User: What surface of the target does this minibinder cover?

The target, a GYD domain-containing protein: MPTYRVLVNGKFDHPDADTRARLMAGLDRHQAIGFTEDGLLTYSAHLGAFTFRVTLVGEEERDVLDEAELKVMELLDAKGYPYRDVAGKATCMDDIKIRRR

The starting binder, 93 residues long: SQTFTVTLKDKNGKDRTFRVVVAPPDEDGLVQMLLQNVQASVLDRVKAVGGDRADYSVMQFDFEGETYYLINVDTNPETARRIARAFGIDLNQ

In silico complex, binder last:
């Protein structure tokens, strides 16, 4: 089955003061970027937008997009981090040779 | 990955500070870059330098009455070095 890299952008949706404090406390742990099987969440001190990067295996691009978006939404929900405007973009790694040119 | 802090003057002479995160090349030779909390002039410069040799994913957001961008760049090592150098960053030589 093809391997995809999925990049999911989104916005924090008006976090309250306690939530902003928790996000700031985690800031240093959310500065790295990279594609992993569990996913990596990255955000900045403005607490305005975030990026989530994950590596997934699947037959269809739509399925891996849905899975990646669900993964980040579940992660944010578990932390109580409000979000909106979540949108993914998938890259099929089987096609990477063509894009290197 | 490496994180850099960049300070540039905007069109009004105001200092603007933003962050650039650069991952090492992956096993496929691709470099991921993230430019955090940049203004439109930085976005324009990134696209001008990277051209069609980079793939971009851009999120626009507002903070304290101003518009900012988050820019994800997927490219090759040479193009990543050129984009970084446009902001005074000398990636490992």
């Amino acid at each position: 089955m093809p391997t995809y890299r999925v990049l999911v952008n989104g916005k924090f949706d008006h976090p309250d003061a306690d939530t902003r404090a928790r996000l700031m406390a985690g800031l240093d742990r959310h500065q790295a970027i990279g594609f992993t099987e569990d996913g990596l969440l990255t955000y900045s001190a403005h607490l305005g937008a975030f990026t989530f990067r994950v590596t997934l295996v699947g037959e269809e691009e739509r399925d891996v997009l849905d899975e990646a978006e669900l993964k980040v939404m579940e992660l944010l929900d578990a932390k109580g981090y409000p979000y909106r405007d979540v949108a993914g973009k998938a890259t099929c790694m089987d096609d990477i040779k063509i894009r290197r040119r | 990955s490496q994180t850099f802090t960049v300070t540039l003057k905007d069109k009004n002479g105001k200092d603007r500070t933003f962050r650039v995160v650069v991952a090492p090349p992956d096993e496929d030779g691709l470099v991921q870059m993230l430019l955090q909390n940049v203004q439109a002039s930085v976005l324009d410069r990134v696209k001008a330098v990277g051209g069609d040799r980079a793939d971009y994913s851009v999120m626009q957001f507002d903070f304290e009455g101003e518009t900012y961008y988050l820019i994800n760049v997927d490219t090759n090592p040479e193009t990543a070095r050129r984009i970084a150098r446009a902001f005074g960053i000398d990636l490992n030589q």

Reply: It covers several target strands and their neighbouring loops and helices, mainly using its own strands. Every structure described here is a computational estimate rather than a measurement, as is every gain, loss or neutral result.

User: If the Q36S variant were made, would it lose grip on the target?

Reply: No, its predicted grip stays about the same. Gln36, in binder strand 3, rests against target Ser44, which the shorter serine only grazes. That contact seems to matter little, and the start remains the running best.

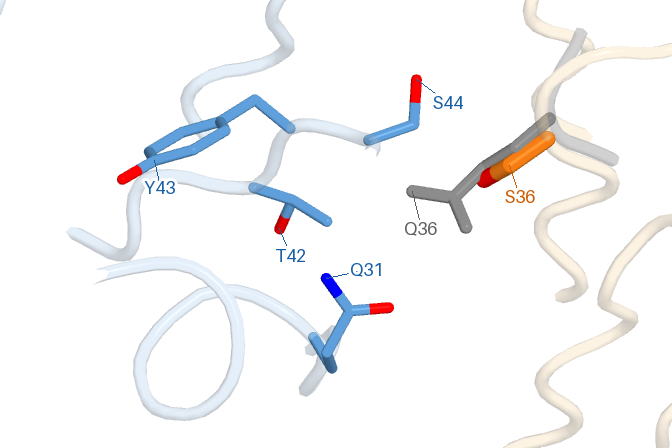
Q36S near target Thr42 and Ser44, with the old side chain gray, the new one orange and target residues blue. Throughout, dashed lines are the polar contacts of just the one model drawn; a bond that most other predictions lack is treated as absent in the text.

User: Is binding worse or better with V21L?

Reply: Far better, the predictions say. Val21, in binder strand 2, lies against target Ile33, while leucine reaches Gln31 as well. The longer nonpolar side chain probably covers this loop more fully, outweighing hydrogen bonds lost to target Arg100 and His46. This becomes the running best.

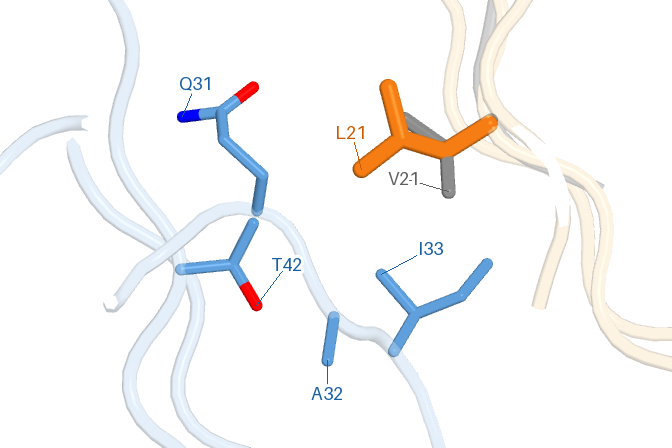
V21L beside target Gln31, Ala32 and Ile33.

User: Tell me whether D28K affects binding.

Reply: It seems to: predicted binding weakens sharply. Binder loop residue Asp28 only brushes target Met93 and Ile96, and the lysine variant cannot be placed reliably, so contacts don't explain the loss. Aspartate stays.

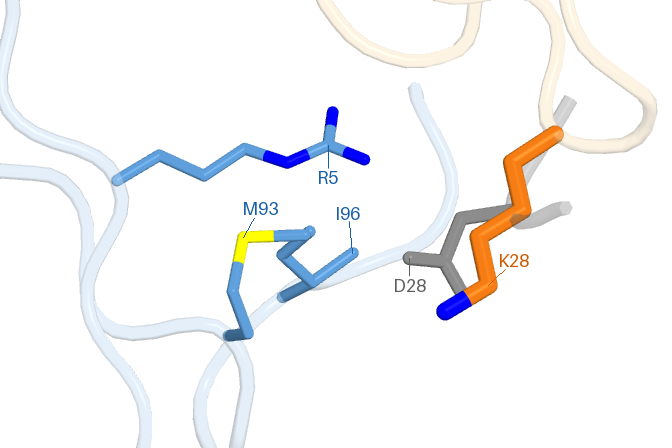
D28K laid onto the earlier design's pose, near target Arg5, Met93 and Ile96.

User: Is R19S harmful or helpful to the complex?

Reply: Neither; it is computed as roughly neutral. Arg19, in binder strand 2, hydrogen-bonds to target Gln31, whereas serine makes no lasting contact. The bond may be dispensable, or offset by contacts gained with target Ile96 and His46. Arginine is kept.

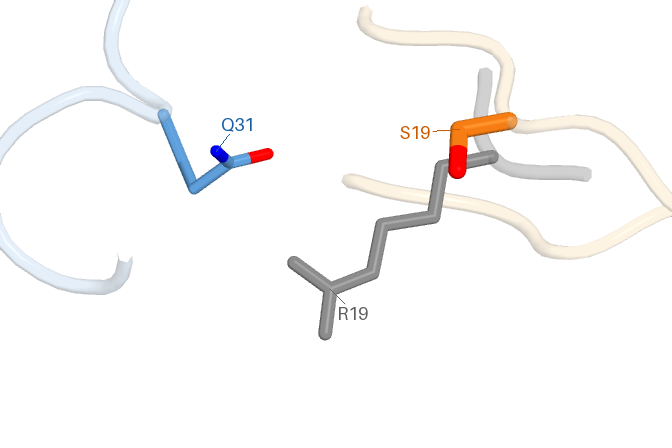
R19S beside target Gln31.

User: Would a variant with L21V and A54S lose grip?

Reply: Yes, its modelled grip loosens greatly. Valine gives up target Gln31, and contacts elsewhere with target Thr42, Ser44 and Asn9 disappear. Binder loop residue 54, previously without a steady partner, gains a hydrogen bond to target Arg99. Given V21L's effect alone, losing leucine is the likely cause. Neither replacement is kept.

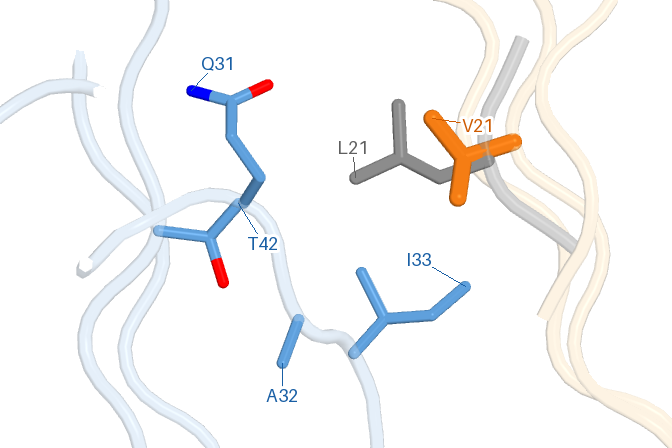
L21V beside target Gln31 and Ile33.

User: Is binding worse or better with L34Q and D74Q together?

Reply: Better, by prediction. Leu34, in binder strand 3, sits against target Ile33 and Thr42; glutamine keeps Ile33 and hydrogen-bonds to Thr51, which may suit this partly polar patch. In binder strand 5, Asp74's salt bridge to target Arg99 gives way to faint contact with Phe35 and Thr91. Binder Ser1 also gains a hydrogen bond to the target's Ile33 backbone. Neither replacement can be credited alone, and both join V21L in the running best.

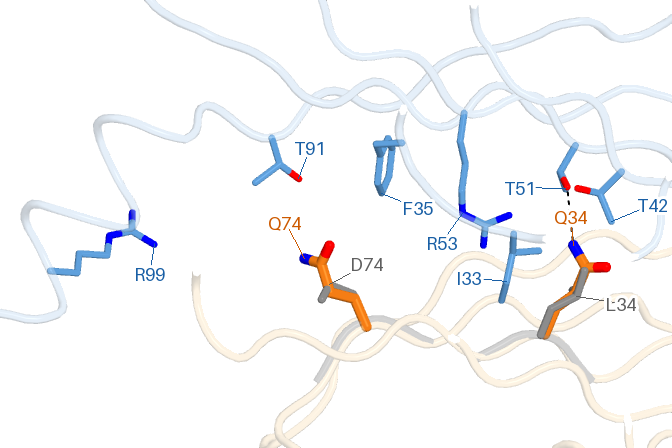
L34Q and D74Q among target Ile33, Phe35, Thr51 and Arg99.

User: Tell me whether V22E with N37L affects binding.

Reply: It appears to: computed binding is far weaker, so both are dropped. Val22, in binder strand 2, only skims target Ile33, while Asn37, in strand 3, hydrogen-bonds to target Ser44 and leans on His46. Leucine's side chain cannot make that bond, but with two replacements and no dependable model of the complex, the cause is uncertain.

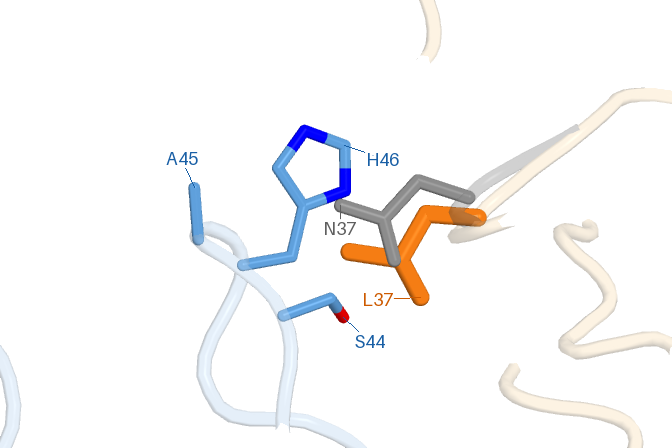
N37L laid onto the earlier design's pose, near target Ser44, Ala45 and His46.

User: Are L21A and F63W together harmful or helpful?

Reply: Very harmful, in the predictions. Binder Ala21 retains target Ile33 but loses Gln31, and binder Ser1 loses its hydrogen bond. In binder strand 4, tryptophan keeps Phe63's contact with target His46 and adds Arg20. Shortening residue 21 is a plausible cause, as with valine, though tryptophan may contribute. Neither is kept.

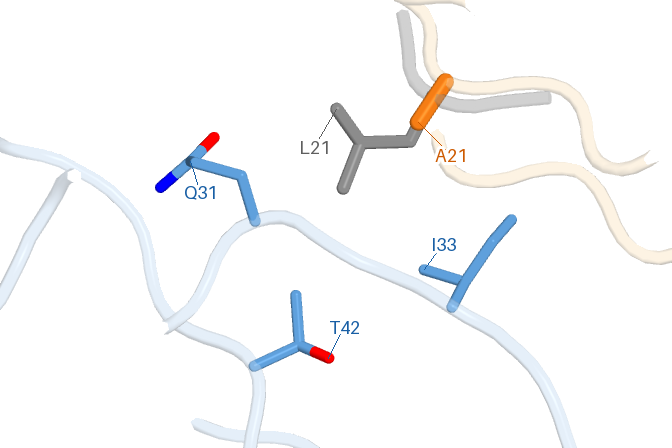
L21A near target Gln31, Ile33 and Thr42.

User: If Q60D were made, would the binder lose grip?

Reply: No, its expected grip is about the same. Residue 60, in binder strand 4, makes a backbone hydrogen bond to target Lys11 either way, so its side chain probably matters little. Glutamine stays.

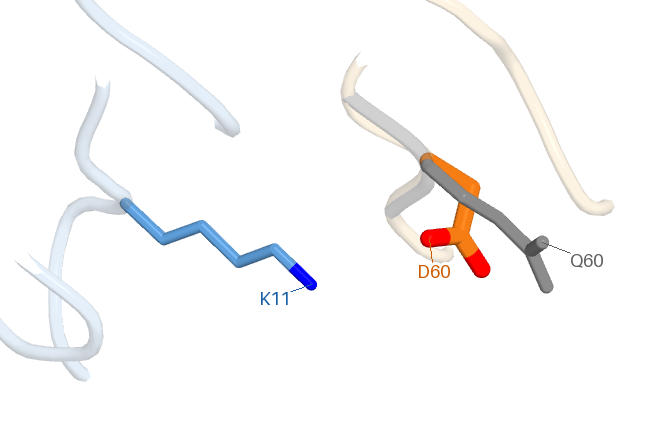
Q60D beside target Lys11.

User: Is binding worse or better with D28K on the present running best?

Reply: Neither; predicted binding is essentially unchanged, and aspartate stays. Binder Asp28 grazes target Arg5, Met93 and Lys97, while lysine lies along Met93 and hydrogen-bonds to its backbone. This replacement fared badly before L34Q and D74Q, so its effect seems to depend on the rest of the binder.

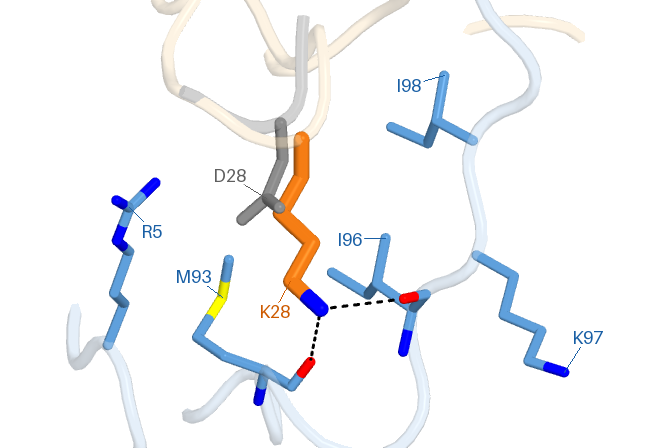
D28K near target Arg5, Met93 and Lys97.

User: Tell me whether D28E with D55E affects binding.

Reply: It doesn't appear to in the predictions. Both longer acids turn marginal contacts into closer ones: binder Glu28 meets target Met93, and Glu55, in binder strand 4, forms a salt bridge with target Lys89. These bring no evident benefit, and neither is carried forward.

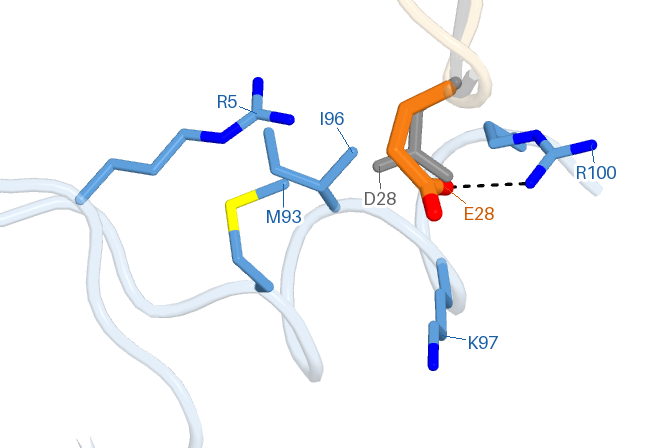
D28E near target Arg5, Met93 and Arg100.

User: Is F63Y harmful or helpful to the complex?

Reply: Neither; it is modelled as roughly neutral. Either ring rests on target His46, so the added hydroxyl seems to offer little. The binder keeps Phe63.

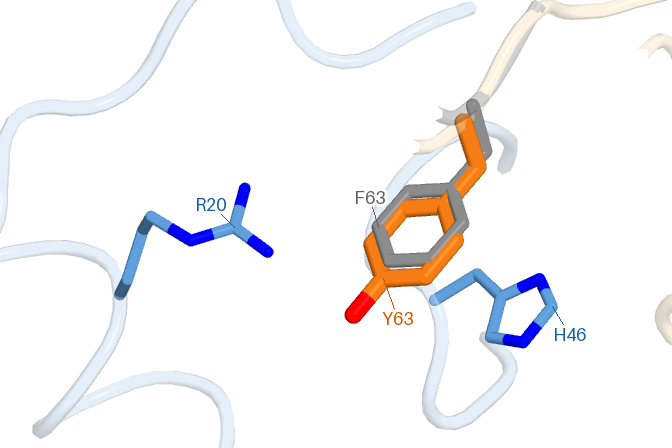
F63Y beside target Arg20 and His46.

User: Would the S1L variant lose grip?

Reply: Yes, its predicted grip loosens. Ser1, at the binder's amino terminus, hydrogen-bonds to the backbone of target Ile33. Leucine nestles against that residue instead, which apparently does not repay the lost bond. Serine stays.

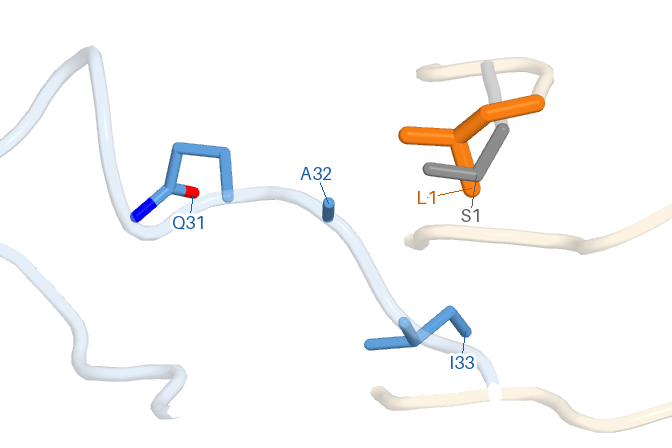
S1L beside target Gln31, Ala32 and Ile33.

User: Is binding worse or better with Q60E?

Reply: Neither; computed binding hardly moves. As with aspartate, the backbone hydrogen bond to target Lys11 persists, and a negative charge brings no apparent advantage. The running best stands.

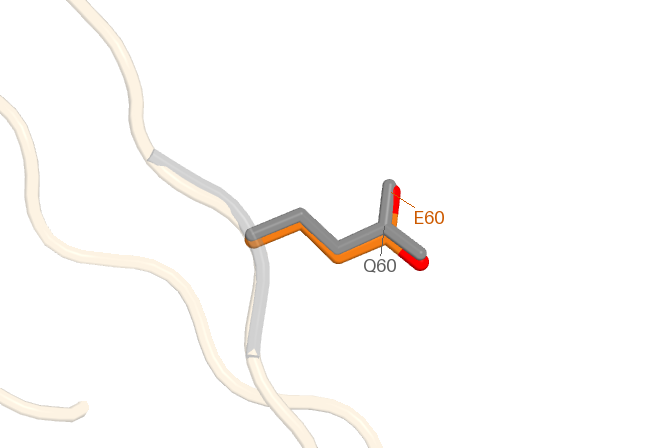
Q60E, with no target residue close enough to be drawn.

User: Tell me whether D28F with M59R affects binding.

Reply: It seems to: predicted binding weakens greatly, and both are discarded. Binder Asp28 makes only glancing contacts, but Met59, in binder strand 4, fits against target Asn9, Gly10 and Ala49. A charged arginine may suit that spot poorly. However, the variant has no trustworthy bound arrangement, and the two effects cannot be separated.

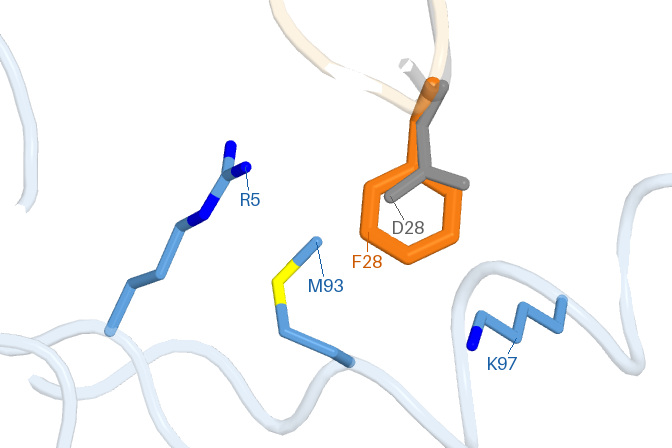
D28F laid onto the earlier design's pose, near target Arg5, Met93 and Lys97.

User: Is M33W harmful or helpful?

Reply: Neither; the prediction is roughly neutral. Residue 33, in binder strand 3, only brushes target Ile33 and Arg53, even as bulky tryptophan. Binder Asn72 gains a hydrogen bond to target Thr51, while binder Gln34 loses its packing against target Ile33, perhaps an even trade. Methionine stays.

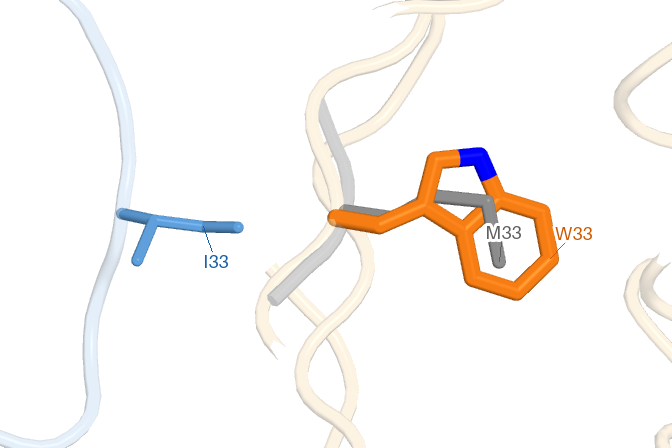
M33W beside target Ile33.

User: Which design is best overall?

Reply: The one carrying V21L, L34Q and D74Q. It is predicted to bind far better than the start, and its interface is modelled with confidence.

Its sequence: SQTFTVTLKDKNGKDRTFRVLVAPPDEDGLVQMQLQNVQASVLDRVKAVGGDRADYSVMQFDFEGETYYLINVQTNPETARRIARAFGIDLNQ

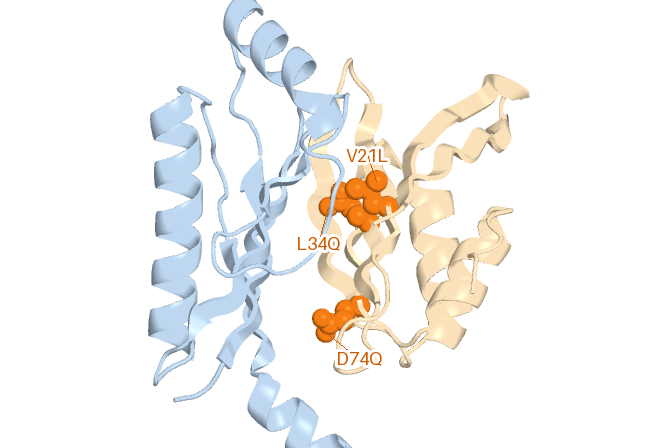
The whole final complex, with the target pale blue, the binder pale orange and the side chains changed by V21L, L34Q and D74Q as orange spheres.

User: What does this target want from a binder?

Reply: The predictions favor close coverage of the target's Gln31 to Ile33 loop, with leucine at binder position 21 and a hydrogen-bonding serine at 1. They also favor glutamines at 34 and 74, tested only as a pair. Elsewhere, the modelled interface uses binder Asn37 against target Ser44 and His46, binder Met59 against target Asn9, Gly10 and Ala49, and phenylalanine or tyrosine at binder position 63 against target His46.

Binder positions 19, 33, 36 and 60 tolerate the replacements tried, while 28 depends on context. The predictions argue against leucine at 1 and smaller side chains at 21, and against the pairs V22E with N37L and D28F with M59R.